Client: The target is the cell division protein DivIVA from Candidatus Rokubacteria: MADRYFNPADVEALIPELTAVMERIRDARRDVMAVEERMKTEQQRITMAGGAAFDRDAWRADQERRERLIERMRTGLEAITRLGGVTKDLDLGLVDFPHMREGREVNLCWKFGEKAIGYWHGLDEGYAGRKPL

The starting binder is a nanobody: EVQLVESGGGLVQPGGSLTLSCAASGSILRFNGLAWYRQAPGKKRELVAGIINLINTKYMDSVKGRFTISRDNAKNSVYLQMNSLRAEDTAVYYCAASKTGDIYSVSSLDYWGQGTLVTVSS

Predicted starting complex, target first:
Amino acid sequence: MADRYFNPADVEALIPELTAVMERIRDARRDVMAVEERMKTEQQRITMAGGAAFDRDAWRADQERRERLIERMRTGLEAITRLGGVTKDLDLGLVDFPHMREGREVNLCWKFGEKAIGYWHGLDEGYAGRKPL
Amino acid sequence: EVQLVESGGGLVQPGGSLTLSCAASGSILRFNGLAWYRQAPGKKRELVAGIINLINTKYMDSVKGRFTISRDNAKNSVYLQMNSLRAEDTAVYYCAASKTGDIYSVSSLDYWGQGTLVTVSS
Repeated sequence: MADRYFNPADVEALIPELTAVMERIRDARRDVMAVEERMKTEQQRITMAGGAAFDRDAWRADQERRERLIERMRTGLEAITRLGGVTKDLDLGLVDFPHMREGREVNLCWKFGEKAIGYWHGLDEGYAGRKPL
Repeated sequence: EVQLVESGGGLVQPGGSLTLSCAASGSILRFNGLAWYRQAPGKKRELVAGIINLINTKYMDSVKGRFTISRDNAKNSVYLQMNSLRAEDTAVYYCAASKTGDIYSVSSLDYWGQGTLVTVSS
């Protein structure tokens, strides 16, 4: 059983904050992947050059930026949890909220970009199985 | 193509501890789900523990409080700390990854390691 249940109106009130937080998470995720790709490319270049021209300071700066971006993602995901949501998918930006529907425990389903709560699904279902309210 | 390689398995006495490691050949930040599965002789492969979307950990009931899943994003590695081991924990342990974050069925996992054997015996 969940610690708290949400009605659609409860979650709809959170959508502005959910949108802002999810946008920050998704931006940070995109940026960390770019840093990792840059580091991968640089490692390949250094390997092909036999270690020549290794820039230790630039490598350290990339490592530090990667850590900051991962922490930004973690902080955002924790913020969604404090709002009562369970993040299900970062690529689609999916967040579920516990809901009671006709005596049955279900999830209200929010996808990044949706301006209202219009869908639910069972606890053992996901985005593809979601149903209109 | 990402390869997953497990290590750290072995023979241990009941009540003992082991740490399993899973090294990925690429970034584990690309996967929304990371999991450890296990398969005992004559049994189906079963989920032991998982991490979904960076922070959400899940455990099968029989291992809660004894096992801890963790990840090291800088090393592209996933770990399973196993404490208070029991004979029934004897199995081959597999590291697995899911692009979608669905870790609850074998068919939802996109990449698998070859496994590491854990034997818990007196």

Where does it sit?

Consultant: With each chain numbered sequentially, binder L29 in CDR1 and L54 and I55 in CDR2 cover a helical face that includes target V32, I70, M73 and L77. Binder N53 and N56 hydrogen-bond to the backbone of a target strand around T87. The structures, like every verdict of stronger, weaker or unchanged binding, are computed rather than measured.

Client: For the first trial, does L109P push affinity up or down?

Consultant: Up, by prediction, so this becomes the reference, the design that new swaps build on. Neither residue at this CDR3 position steadily touches the target. Binder N32 gains a hydrogen bond to target L90's backbone and binder I52 meets target K88, so proline may act indirectly through loop shape.

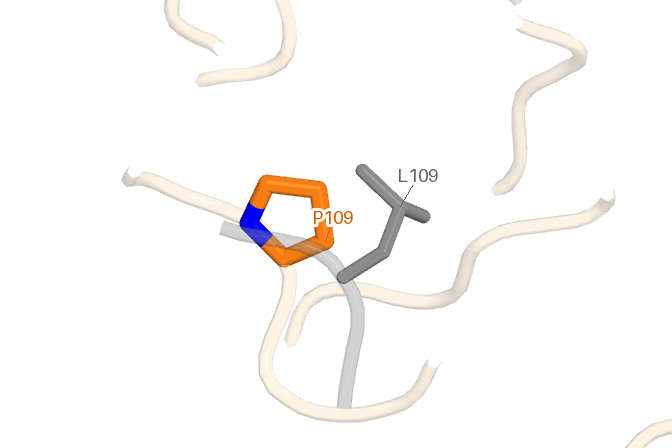
L109P, with the old side chain gray and the new orange; target residues, blue in close-ups, are too distant to appear here. Throughout, dashed lines are the polar contacts of just the one model drawn; only those that persist from model to model count as bonds in the text.

Client: True or false: G33A, T100S and I103T together bind less tightly than the reference.

Consultant: False; predicted binding is tighter, and all three are kept. Binder T100 only grazes target D89, whereas serine hydrogen-bonds to it. The other two positions make no steady contact before or after. The new bond is a plausible cause, but no swap is isolated.

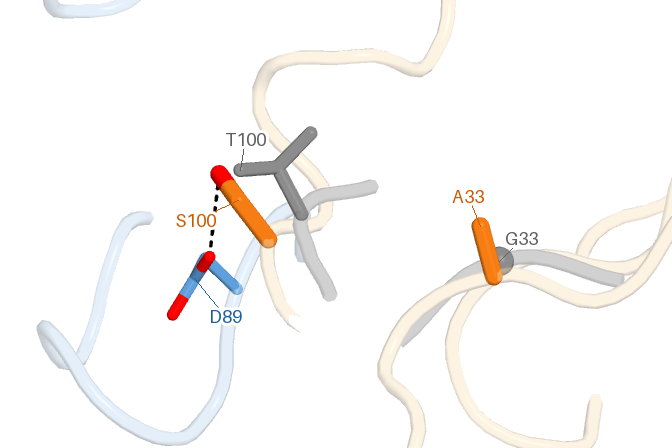
T100S and G33A, with target D89.

Client: How does N53A alter the interaction?

Consultant: The modelled interaction is enhanced, and A53 joins the reference. Asparagine's hydrogen bonds to the backbone of target T87 and K88 give way to alanine nestling against both, still touching target L90. Binder N32 gains a bond to target D89, and binder T103 reaches target D124 and E125. Perhaps the smaller side chain lets the loops settle closer.

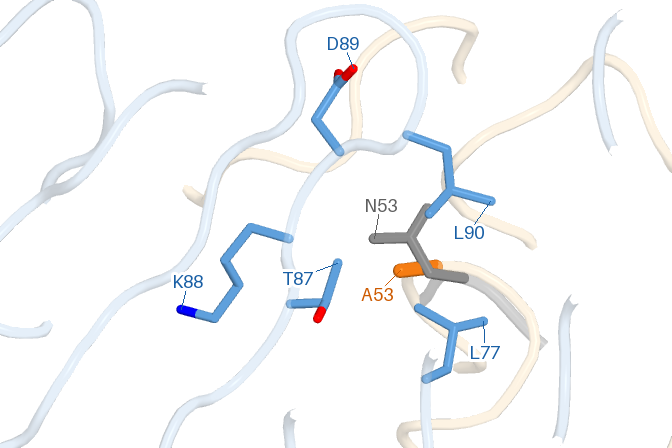
N53A, with target L77, T87, K88, D89 and L90.

Client: Do N32Y, N56W and D102L help or hurt?

Consultant: They hurt predicted binding badly, and no reliable pose emerges. In the reference, binder N32 hydrogen-bonds to target D89 and D91, while binder N56 and D102 bond to the target backbone at T87 and Y127 respectively. Bulkier or greasier replacements could disrupt that polar network, though blame can't be apportioned.

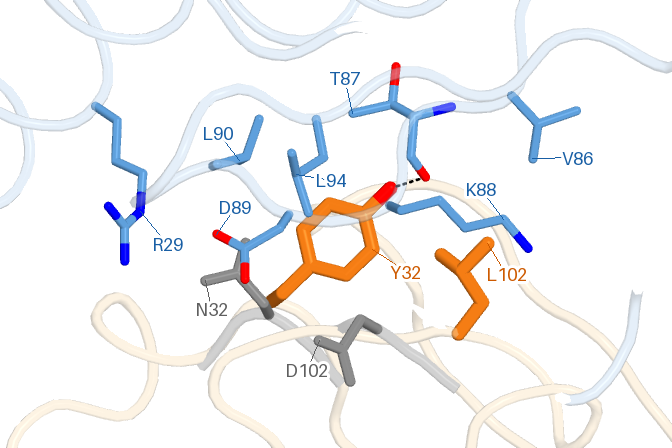
N32Y and D102L, with target residues including R29, K88, D89 and L94.

Client: Would you expect R30E to move affinity up or down?

Consultant: Neither direction, the prediction suggests, so the reference stands. Glutamate loses arginine's contact with target M33, and binder N32 loses its bond to target D89. The hydrogen bond to target R29 survives, since it uses the binder's backbone.

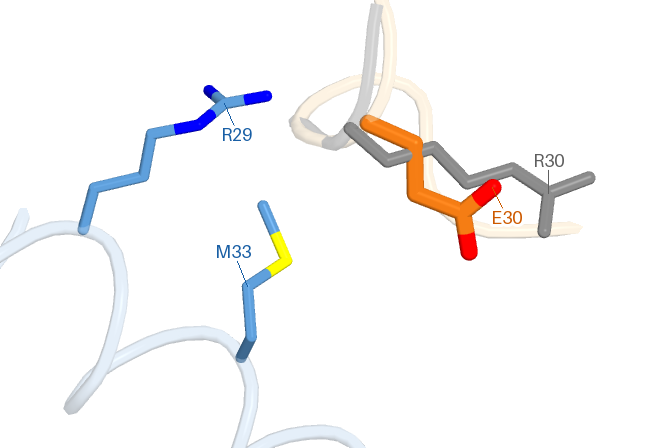
R30E, with target R29 and M33.

Client: True or false: R30L weakens binding.

Consultant: False; computed binding is roughly equal, and R30 stays. Leucine preserves both the backbone bond to target R29 and the contact with target M33, though binder N32 again lets go of target D89. A more hydrophobic side chain apparently adds nothing here.

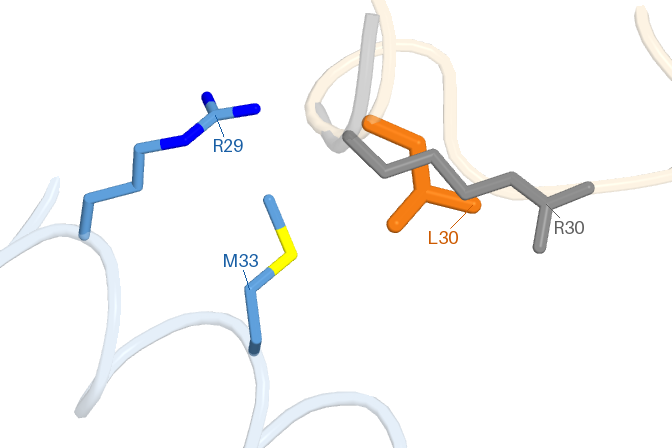
R30L, with target R29 and M33.

Client: What does I52V do to the interaction?

Consultant: It leaves the predicted interaction about the same, so I52 remains. Valine, one carbon smaller, still lies against target K88, whose long aliphatic stem can suit either residue. Binder N32's bond to target D89 drops out without evident cost.

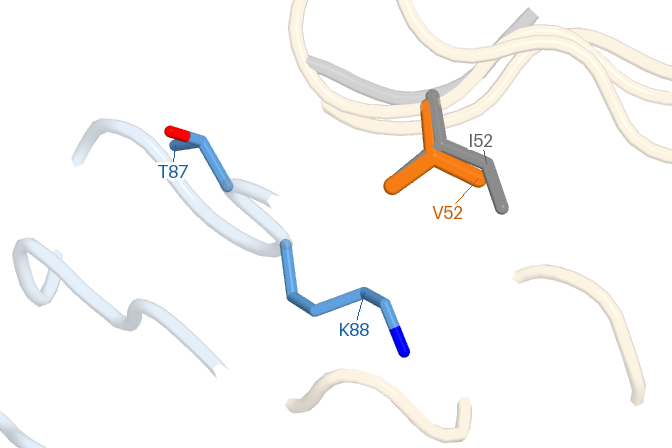
I52V, with target T87 and K88.

Client: Does L29F help or hurt?

Consultant: It hurts in the model and is dropped. Phenylalanine keeps leucine's contacts with target V32 and I70 and adds M73, but binder A53 loses touch with target L90. The larger ring may shift the binder's seating, so an added contact need not mean a better fit.

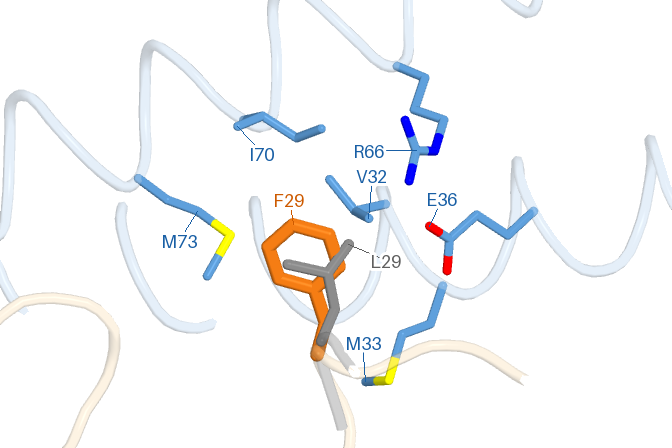
L29F, with target residues including V32, I70 and M73.

Client: What's your view of I52W, N56Y and Y104N together: affinity up or down?

Consultant: Predicted affinity goes down, so none is kept. Binder W52 retains target K88 and adds a bond to T87's backbone. Binder Y56 keeps its own bond there, hydrogen-bonds to target T81 and leans on target V86 and T87. Binder N104 trades a faint touch on target G126 for contact with E125. However, binder A53 loses target K88 and L90, and binder N32 its bond to target D89. The aromatics may crowd the strand, but that is inference.

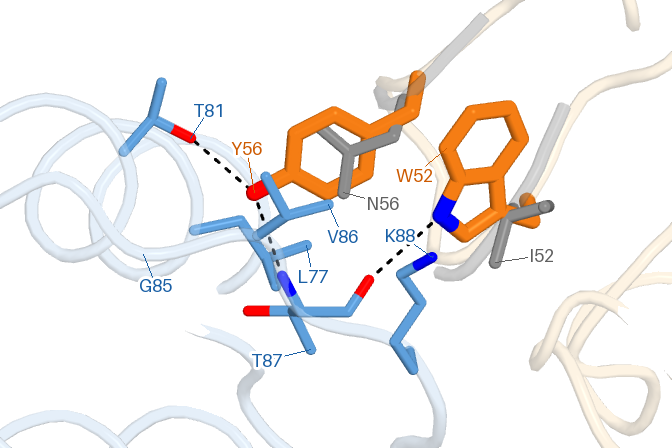
N56Y and I52W, with target residues including T81, V86, T87 and K88.

Client: True or false: the R30D variant binds less tightly than the reference.

Consultant: False; modelled binding is about level, and the reference holds. Aspartate maintains the contacts with target R29 and M33. It also puts negative charge near target E36, with no apparent net penalty.

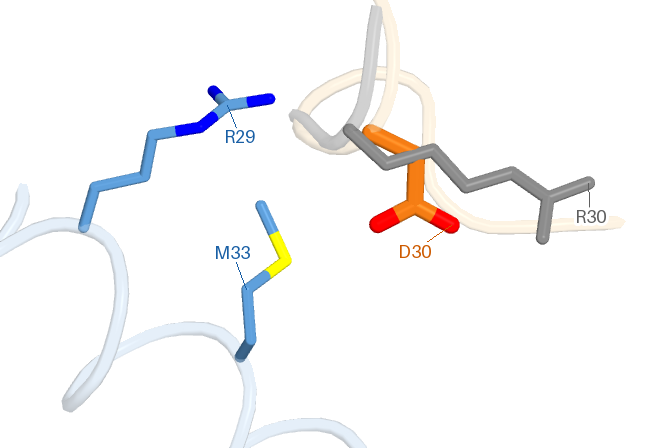
R30D, with target R29 and M33.

Client: Tell me how L29Y, I52P and T103A alter the interaction.

Consultant: The predicted interaction is greatly diminished, so they are discarded. With no trustworthy pose, the new contacts are unknown. Tyrosine might crowd target V32 and I70, proline might distort CDR2 beside target K88, and alanine might loosen the hold on target D124 and E125.

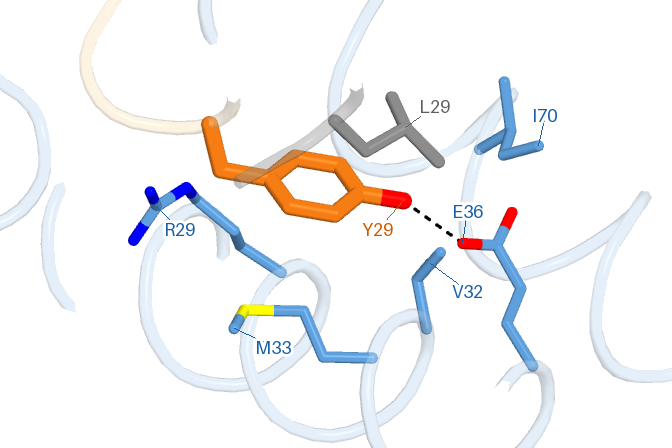
L29Y, with target R29, V32, M33, E36 and I70.

Client: Is I55Q a help or a hindrance?

Consultant: A large hindrance to computed binding, so I55 stays. Isoleucine rests against target L77 and E78, while glutamine keeps only L77. Contact with target L90 also passes from binder A53 to L54. A polar amide probably covers this helical patch poorly.

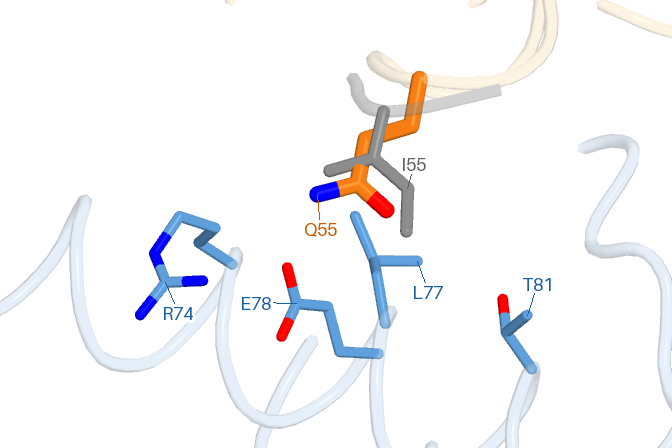
I55Q, with target R74, L77, E78 and T81.

Client: In your opinion, does R30S raise or lower affinity?

Consultant: Neither, as far as the prediction shows, and it isn't adopted. Serine gives up target M33 but retains the backbone bond to target R29. Binder T103 loses its bond to target E125's backbone, which seems tolerable.

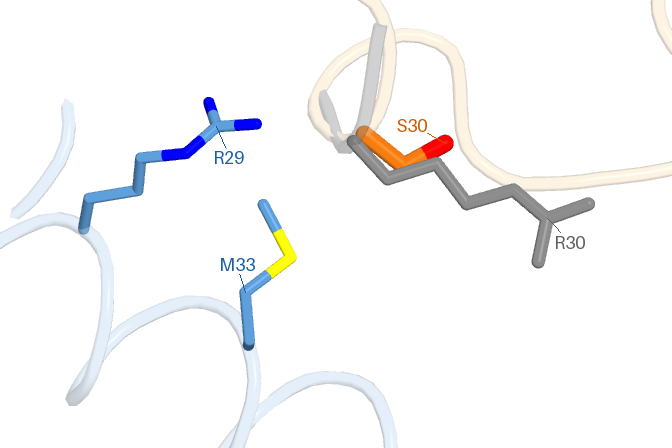
R30S, with target R29 and M33.

Client: True or false: I55N loosens binding.

Consultant: True; it is expected to bind far less tightly and is set aside. Like glutamine, asparagine holds target L77 but loses E78, and binder A53 parts from target L90. Elsewhere the binder gains contacts with target M73 and R66 while losing others with M33 and D124. With both amides faring badly, lost hydrophobic packing looks a likelier cause than length.

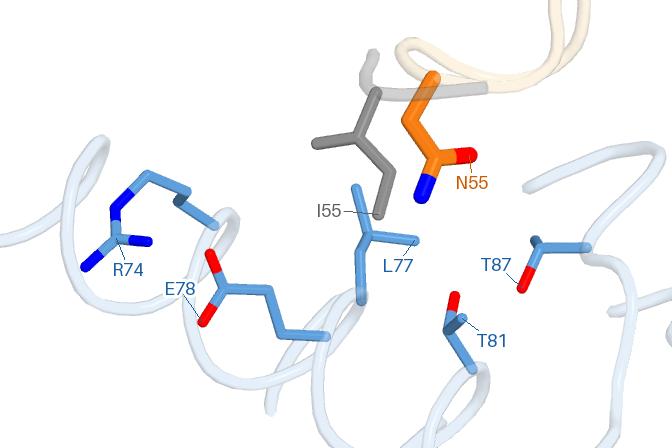
I55N, with target R74, L77, E78, T81 and T87.

Client: How do L29W, A53D and I55L change the interaction?

Consultant: It is sharply diminished in the prediction, with no dependable pose, so the reference is unchanged. Tryptophan may be too big beside target V32 and I70, aspartate would bring charge into alanine's snug spot by target L90, and leucine alters the shape facing target L77. This trial can't separate those effects.

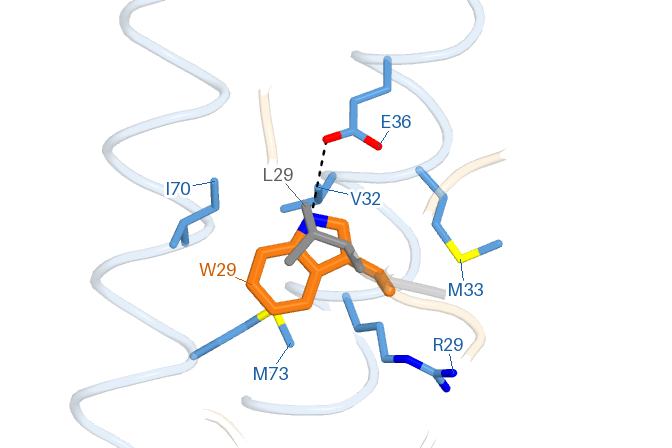
L29W, with target residues including V32, M33, I70 and M73.

Client: Which design comes out best?

Consultant: The one carrying G33A, N53A, T100S, I103T and L109P, predicted to bind far better than the start, with a confidently modelled interface: EVQLVESGGGLVQPGGSLTLSCAASGSILRFNALAWYRQAPGKKRELVAGIIALINTKYMDSVKGRFTISRDNAKNSVYLQMNSLRAEDTAVYYCAASKSGDTYSVSSPDYWGQGTLVTVSS

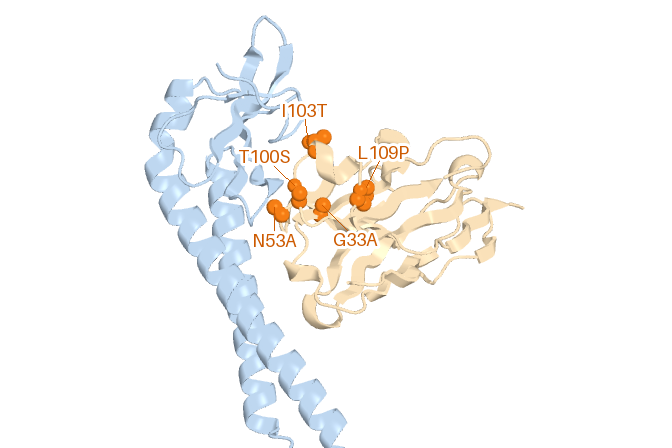
The final complex, with the target pale blue, the binder pale orange and side chains that differ from the start as orange spheres.

Client: So what does this target want from a binder?

Consultant: Against the helices, the predictions favor aliphatic side chains: binder L29 and I55, alongside the untested L54. Beside the strand, they favor a small alanine at binder position 53 and accept isoleucine or valine at 52. The favored design also has compact polar residues, with binder N32 and S100 bonding to target D89, and binder N56, D102 and T103 bonding to the target's backbone, though these were only varied in combinations. Proline at binder 109 seems to help indirectly, while binder 30, bonding through its backbone, tolerates every swap tried. The predictions argue against amides at 55, an aromatic ring at 29 and, less certainly, extra bulk along the strand.